The target is small ribosomal subunit protein bS16 from Chitinophagaceae: MPVKIRLQRHGSKKRPFYFIVVADARSPRDGKFIQKLGTYNPLTVPASVQLDRQKALDWLHKGAQPTDTVRRILSFKGVLYLKHLLRGVKLGLFDDAAAMEKFQVWHSEHEAQLKKRQEANARDRRPRRPMAPTGPKRSES

The starting antibody Fv, numbered sequentially along each chain, is: VH: EVQLVESGGGLVQPGGSLRLSCATSGYIDDTASLHWVRQAPGKGLEWVASIKISDGTTNYNQRFKGRFTISLDKSKRTAYLQMNSLRAEDTAVYYCASSPLFGLGYWGQGTLVTVSS VL: DIQMTQSPSSLSASVGDRVTITCRASQSVYKRRLHDLHWYQQKPGKAPKVLISYASLLQSGVPSRFSGSGSGTDFTLTISSLQPEDFATYYCQHSYGTPWTFGQGTKVEIK

The predicted pose of the binder on its target:
Amino acid sequence: MPVKIRLQRHGSKKRPFYFIVVADARSPRDGKFIQKLGTYNPLTVPASVQLDRQKALDWLHKGAQPTDTVRRILSFKGVLYLKHLLRGVKLGLFDDAAAMEKFQVWHSEHEAQLKKRQEANARDRRPRRPMAPTGPKRSES
Amino acid sequence: EVQLVESGGGLVQPGGSLRLSCATSGYIDDTASLHWVRQAPGKGLEWVASIKISDGTTNYNQRFKGRFTISLDKSKRTAYLQMNSLRAEDTAVYYCASSPLFGLGYWGQGTLVTVSS
Amino acid sequence: DIQMTQSPSSLSASVGDRVTITCRASQSVYKRRLHDLHWYQQKPGKAPKVLISYASLLQSGVPSRFSGSGSGTDFTLTISSLQPEDFATYYCQHSYGTPWTFGQGTKVEIK
Repeated sequence: MPVKIRLQRHGSKKRPFYFIVVADARSPRDGKFIQKLGTYNPLTVPASVQLDRQKALDWLHKGAQPTDTVRRILSFKGVLYLKHLLRGVKLGLFDDAAAMEKFQVWHSEHEAQLKKRQEANARDRRPRRPMAPTGPKRSES
Repeated sequence: EVQLVESGGGLVQPGGSLRLSCATSGYIDDTASLHWVRQAPGKGLEWVASIKISDGTTNYNQRFKGRFTISLDKSKRTAYLQMNSLRAEDTAVYYCASSPLFGLGYWGQGTLVTVSS
Repeated sequence: DIQMTQSPSSLSASVGDRVTITCRASQSVYKRRLHDLHWYQQKPGKAPKVLISYASLLQSGVPSRFSGSGSGTDFTLTISSLQPEDFATYYCQHSYGTPWTFGQGTKVEIK
């Protein structure tokens, strides 16, 4: 059964916005879908993703095929890592508490780096004050 | 879509027995557990028991041990709560819930059990 | 057994208010770098809904005005700007070990 996890375009012509959806592969890309898993806004830096990780995992386990772009989103949100960790649990390599510990370590580092990038981008987008034409320049320290 | 549907609630006399059912549909990973959680009228949530889908391991709130038994029939995709020696204090809505990875993420709508003479 | 104590038991607030609910565990729920503490919202006649997992992990579909923080035994749920749909009862719950226990609940009412 060809079920895909793919992006569905929404928003306006100048401000695209996507739903991350589960759909029959034969359905039109921007048409009917089975379930919405989240949203993707590519216009922010870094891009904004909202995703139901558990529902995404459940669909992957049922054999849903993500498009290449959705696969990158699933990796970015740690869903593919969770899937890998759950396989380790099923194979008896470690228990579910250890799997969730590994995920939380990854998630904490990921969120810290994302926040750092968002703060840098906000500083770069602030309007700069014009330099005073007669004021002395301060040396860089 | 994961759905959990409870049934088997109703009116029962003190000392009586009931068996609650939780029919599940959709995919539930076998690393998850199924849980019973109850809520007396006007009161908070109280965890009752769980059963791990993969190996049938059960855990009980000691308040109910010996009176309540959780079980799972994988072929029917149904969990059960057998409640014996019921008391007025057991009057509550009984929820079935599932705990895959992120807490109790899937819940049924509950079934009311009333224990009254 | 680990007891979960919420404070306050109820509160009245206006739309737009910042609301803070605390949860104290009788012993630490921190193990293997996880805080096994979750927050739920329940509206009358409805089943609970998970808002936040592992103290701070916001669930999909939950507005960003909700946040969780804390460690060990002391945890906080914050609603930065209360909306009309946020009037409900909130529960903390630990999954550190069995039995799992919930806090007694915090009812958030419109003032």

All structures and binding changes here are computed predictions, not measurements.

What does VL Leu57Ile do in CDR-L2? It is predicted to stabilize the complex and gives us a new working design. Leucine rests against target His107, while isoleucine reaches Phe103 as well, suggesting that its shape better suits this helical surface. The gain comes despite VH Thr31 and Leu101 losing contact with target Lys90 and Leu82, respectively, and VH Tyr106 losing its hydrogen bond to target Asp58.

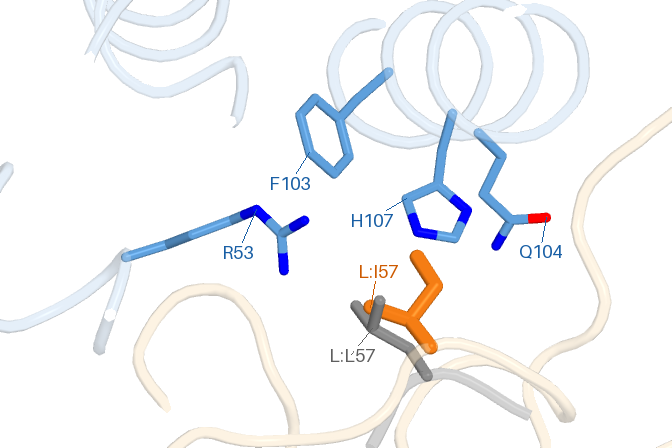
VL Leu57Ile near target Phe103 and His107, with the old side chain in gray, the new one in orange and target residues in blue. Only one of the repeated predictions is pictured each time, with dashes for its possible hydrogen bonds; only those that persist from model to model count as bonds in the text.

How does VH Tyr106Arg fare in CDR-H3? This variant is expected to be a weaker binder, so tyrosine stays. The ring only grazes target Gln54, Lys55 and Asp58. Arginine could in principle pair with Asp58 or be repelled by Lys55, but the variant cannot be placed reliably, leaving the cause open.

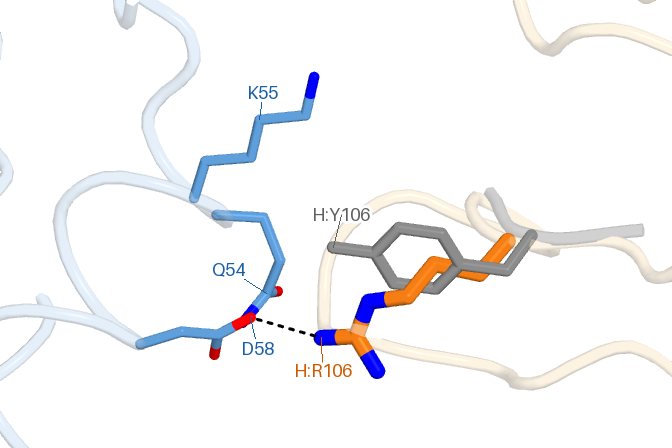
VH Tyr106Arg beside target Gln54, Lys55 and Asp58.

What about VL Ile57Val? The replacement is predicted to destabilize the complex greatly, and no dependable binding pose emerges. Valine keeps isoleucine's branching but is one carbon shorter, so it may lack the reach to pack against target Phe103 and His107.

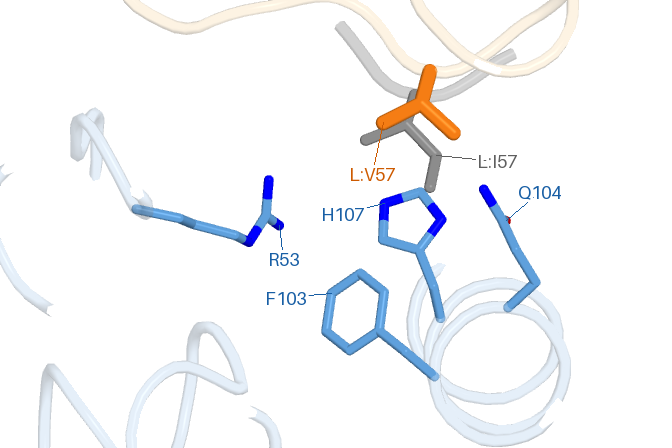
VL Ile57Val with target Phe103 and His107.

What happens with VH Tyr27Phe/Leu101Ile/Tyr106Ser? A much weaker binder is expected. In the working design, Tyr27 of CDR-H1 lies against target Asp58 and Lys62, while Leu101 of CDR-H3 contacts target Leu86 and Met100 and hydrogen-bonds to Gln54 through a backbone atom. The replacements remove a hydroxyl, reshape a hydrophobic side chain and delete a ring. The resulting pose is uncertain, and no single change can be blamed.

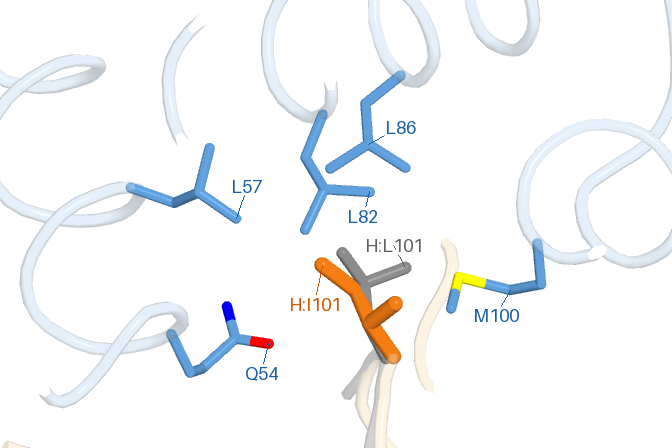
VH Leu101Ile among target Gln54, Leu82, Leu86 and Met100.

And VL Tyr54Thr, in CDR-L2? It is predicted to destabilize the complex severely. Tyrosine packs against target Met100, and aromatic rings are good partners for methionine's flexible, sulfur-containing side chain. The much smaller threonine probably cannot cover that surface, though there is no trustworthy pose to confirm it.

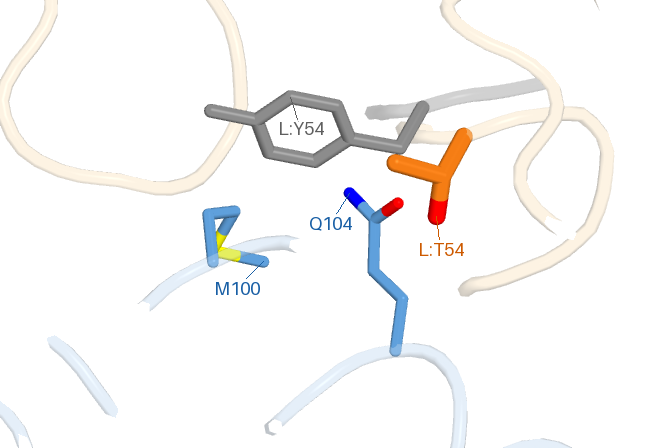
VL Tyr54Thr next to target Met100 and Gln104.

What is the effect of VL Leu34Ile in CDR-L1? Predicted binding is about the same, and leucine is retained. Leucine touches target Met100, Glu101 and Gln104, whereas isoleucine keeps only Glu101. Meanwhile, VH Tyr27 picks up target His61 and VH Tyr106 recovers its hydrogen bond to target Asp58, which may offset the loss.

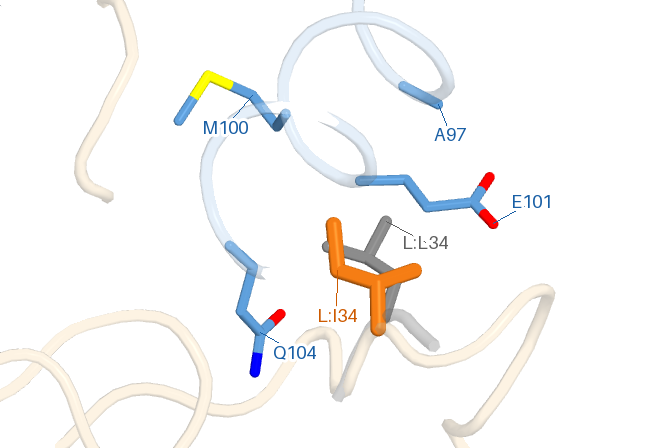
VL Leu34Ile facing target Met100, Glu101 and Gln104.

Where does VH Tyr27Leu lead? To what is expected to be a weaker binder. Tyrosine's packing on target Asp58 and Lys62 disappears, and leucine finds no steady partner, perhaps because this polar helix face suits a broad ring with a polar tip. Nearby, VH Asp29 loses its salt bridge to target Lys90. VL Arg32 switches its salt bridge from target Glu101 to Asp95, and new packing by VH Ile28 and VL Arg33 apparently does not compensate.

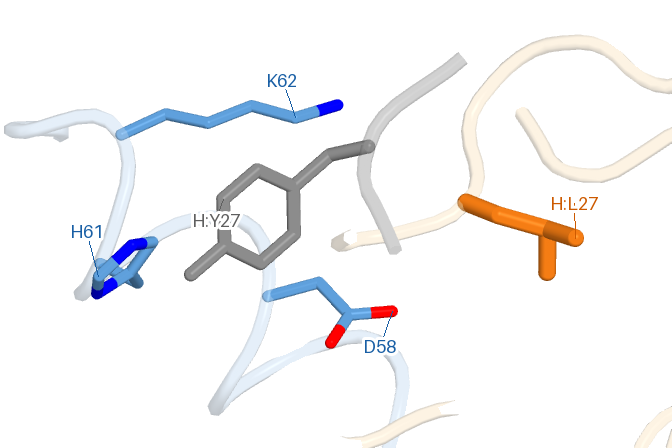
VH Tyr27Leu alongside target Asp58, His61 and Lys62.

How about VL Ser60Glu in CDR-L2? This replacement is predicted to stabilize the complex and is carried forward. Serine touches target Asp52, in a loop, and hydrogen-bonds to its backbone. Glutamate gives up that bond and packs against both Asp52 and the strand residue Leu51, while VL His35 gains a backbone hydrogen bond to target Gln104. The added contacts may outweigh the repulsion between glutamate and Asp52.

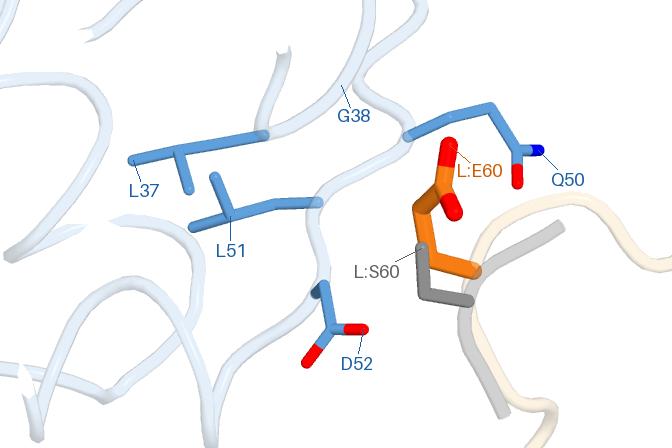
VL Ser60Glu near target Leu51 and Asp52.

What comes of combining VH Leu101Tyr/Tyr106Thr with VL Leu34Tyr? The variant is expected to be a far weaker binder, and its position on the target is unresolved. Both leucines contact target Met100, so two bulky rings might crowd that spot. Tyr106 loses its ring at the same time, however, and the effects cannot be separated.

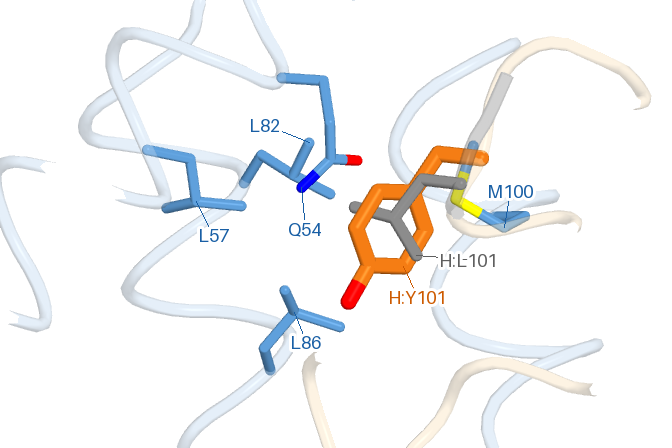
VH Leu101Tyr with target Gln54, Leu86 and Met100.

What does VL Arg32Phe do in CDR-L1? It is predicted to destabilize the complex sharply, with no convincing pose. Arginine lies against target Glu101, with Asp95 also nearby. A flexible, positive side chain plausibly suits this acidic patch better than an uncharged ring.

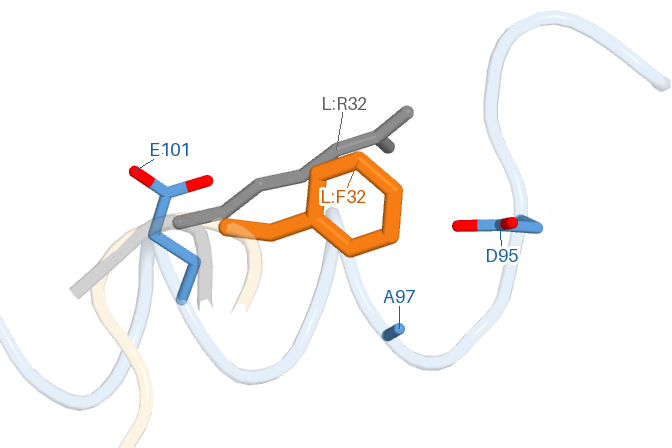
VL Arg32Phe near target Asp95, Ala97 and Glu101.

How does VH Tyr27Ala fare together with VL His35Phe/Ile57Val? Again, a much weaker binder is expected. Alanine removes the ring that meets target Asp58 and Lys62, and phenylalanine replaces the residue bonded to target Gln104. With no reliable pose, and with Ile57Val already very unfavorable alone, we learn little about those two changes.

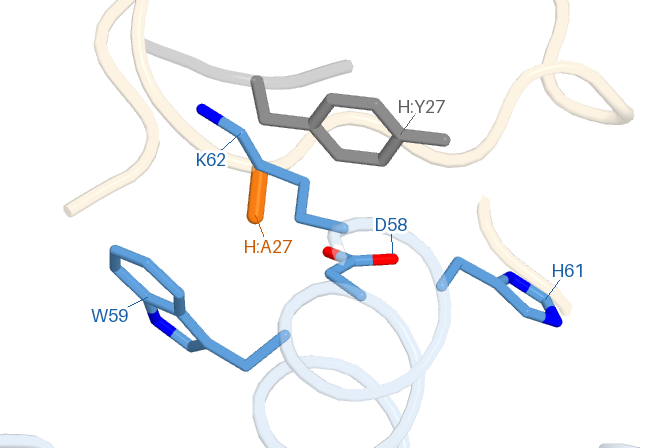
VH Tyr27Ala beside target Asp58, His61 and Lys62.

What about VH Ser54Lys in CDR-H2? It is predicted to leave the stability of the complex essentially unchanged, and serine stays. Neither residue makes lasting contact with the target, so the added charge seems to have nothing to act on.

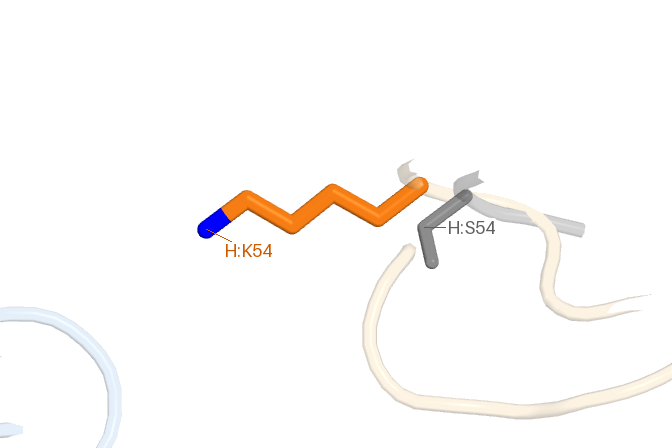
VH Ser54Lys, with no target residue close enough to draw.

What follows from VH Thr31Ile in CDR-H1? The replacement is predicted to destabilize the complex. Threonine brushes target Asp96, while isoleucine brushes Leu86 and Val89, probably too lightly to profit from being hydrophobic. VH Tyr106 gains packing on target Gln54 and a hydrogen bond to Asp58, but VL His35 loses its bond to target Gln104.

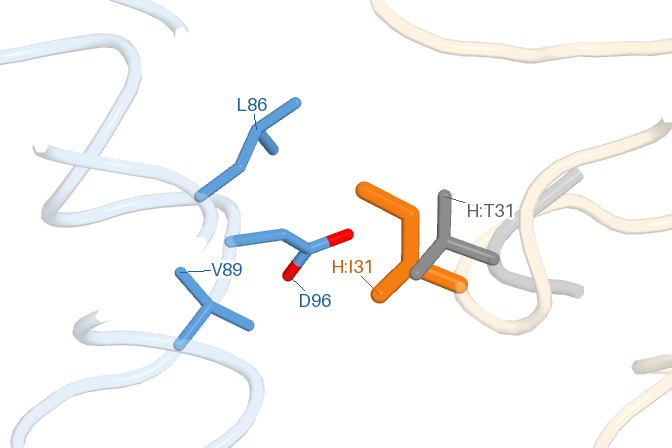
VH Thr31Ile near target Leu86, Val89 and Asp96.

And VH Ile28Met, in the same loop? This variant is expected to be a far weaker binder, although neither side chain steadily touches the target. The bond from VL His35 to target Gln104 is lost, while VH Glu1 gains a hydrogen bond to target Gln35 and VH Tyr106 packs on target Gln54. These shifts do not explain so large a drop; isoleucine may help shape the loop.

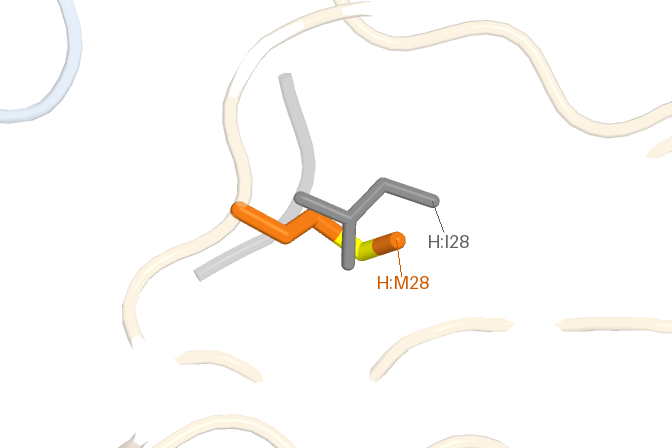
VH Ile28Met, with no target residue within drawing range.

What happens when VH Ser99Lys joins VL Arg32Lys/Glu60Gly? The combination is predicted to stabilize the complex greatly and becomes the working design. In CDR-H3, Lys99 just reaches target Asp96, where serine had no steady contact. VL Lys32 preserves the positive charge and the packing against target Glu101. VL Gly60 barely meets target Leu51 and Asp52 but removes the like charge beside the latter, and VH Thr31 now packs on target Leu86 and Lys90. Better charge matching is a plausible explanation, though no replacement can be credited individually.

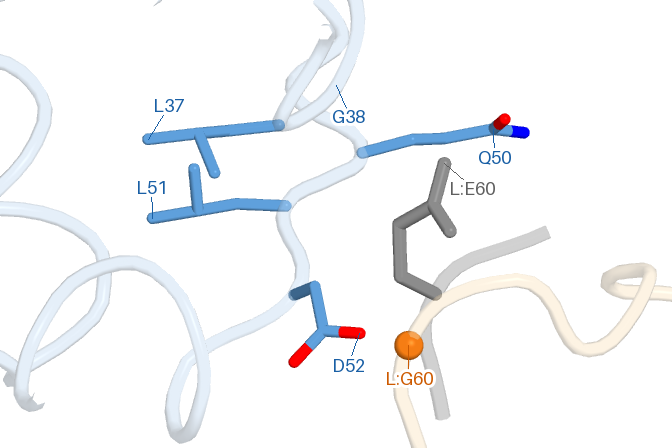
VL Glu60Gly near target Leu51 and Asp52.

This is the best design overall, carrying VH Ser99Lys and VL Arg32Lys/Leu57Ile/Ser60Gly relative to the start. It is expected to be a much stronger binder than the starting Fv, with moderate confidence in the modelled interface.

Its sequence is: VH: EVQLVESGGGLVQPGGSLRLSCATSGYIDDTASLHWVRQAPGKGLEWVASIKISDGTTNYNQRFKGRFTISLDKSKRTAYLQMNSLRAEDTAVYYCASKPLFGLGYWGQGTLVTVSS VL: DIQMTQSPSSLSASVGDRVTITCRASQSVYKKRLHDLHWYQQKPGKAPKVLISYASILQGGVPSRFSGSGSGTDFTLTISSLQPEDFATYYCQHSYGTPWTFGQGTKVEIK

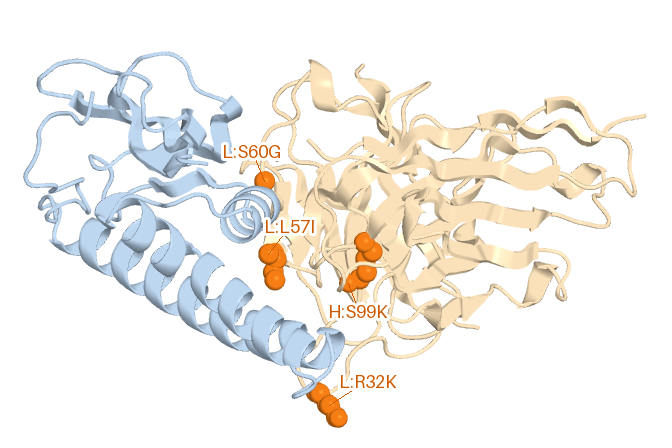
The final complex, with the target in pale blue, the binder in pale orange and side chains that differ from the start as orange spheres.

The predictions favor hydrophobic and aromatic coverage of the target's helices. VH Leu101 and Phe102 and VL Leu34 and Tyr54 gather around target Met100, while VL position 57 does best with isoleucine against target Phe103 and His107. Tyrosine is preferred at VH 27, against target Asp58, His61 and Lys62, and at VH 106, where it hydrogen-bonds to Asp58.

Around this core, the favored design has positive residues at VL 32 and VH 99, facing target Glu101 and Asp96, and a salt bridge from VH Asp29 to target Lys90. Backbone hydrogen bonds link VH Leu101 to target Gln54, and VL His35 and Tyr54 to target Gln104. VL 60 appears not to need serine's hydrogen bond.

The predictions argue against shrinking VL Tyr54 or Ile57, placing phenylalanine at VL 32, and using leucine at VH 27, isoleucine at VH 31 or arginine at VH 106. They also favor keeping VH Ile28, even though it makes no steady contact with the target.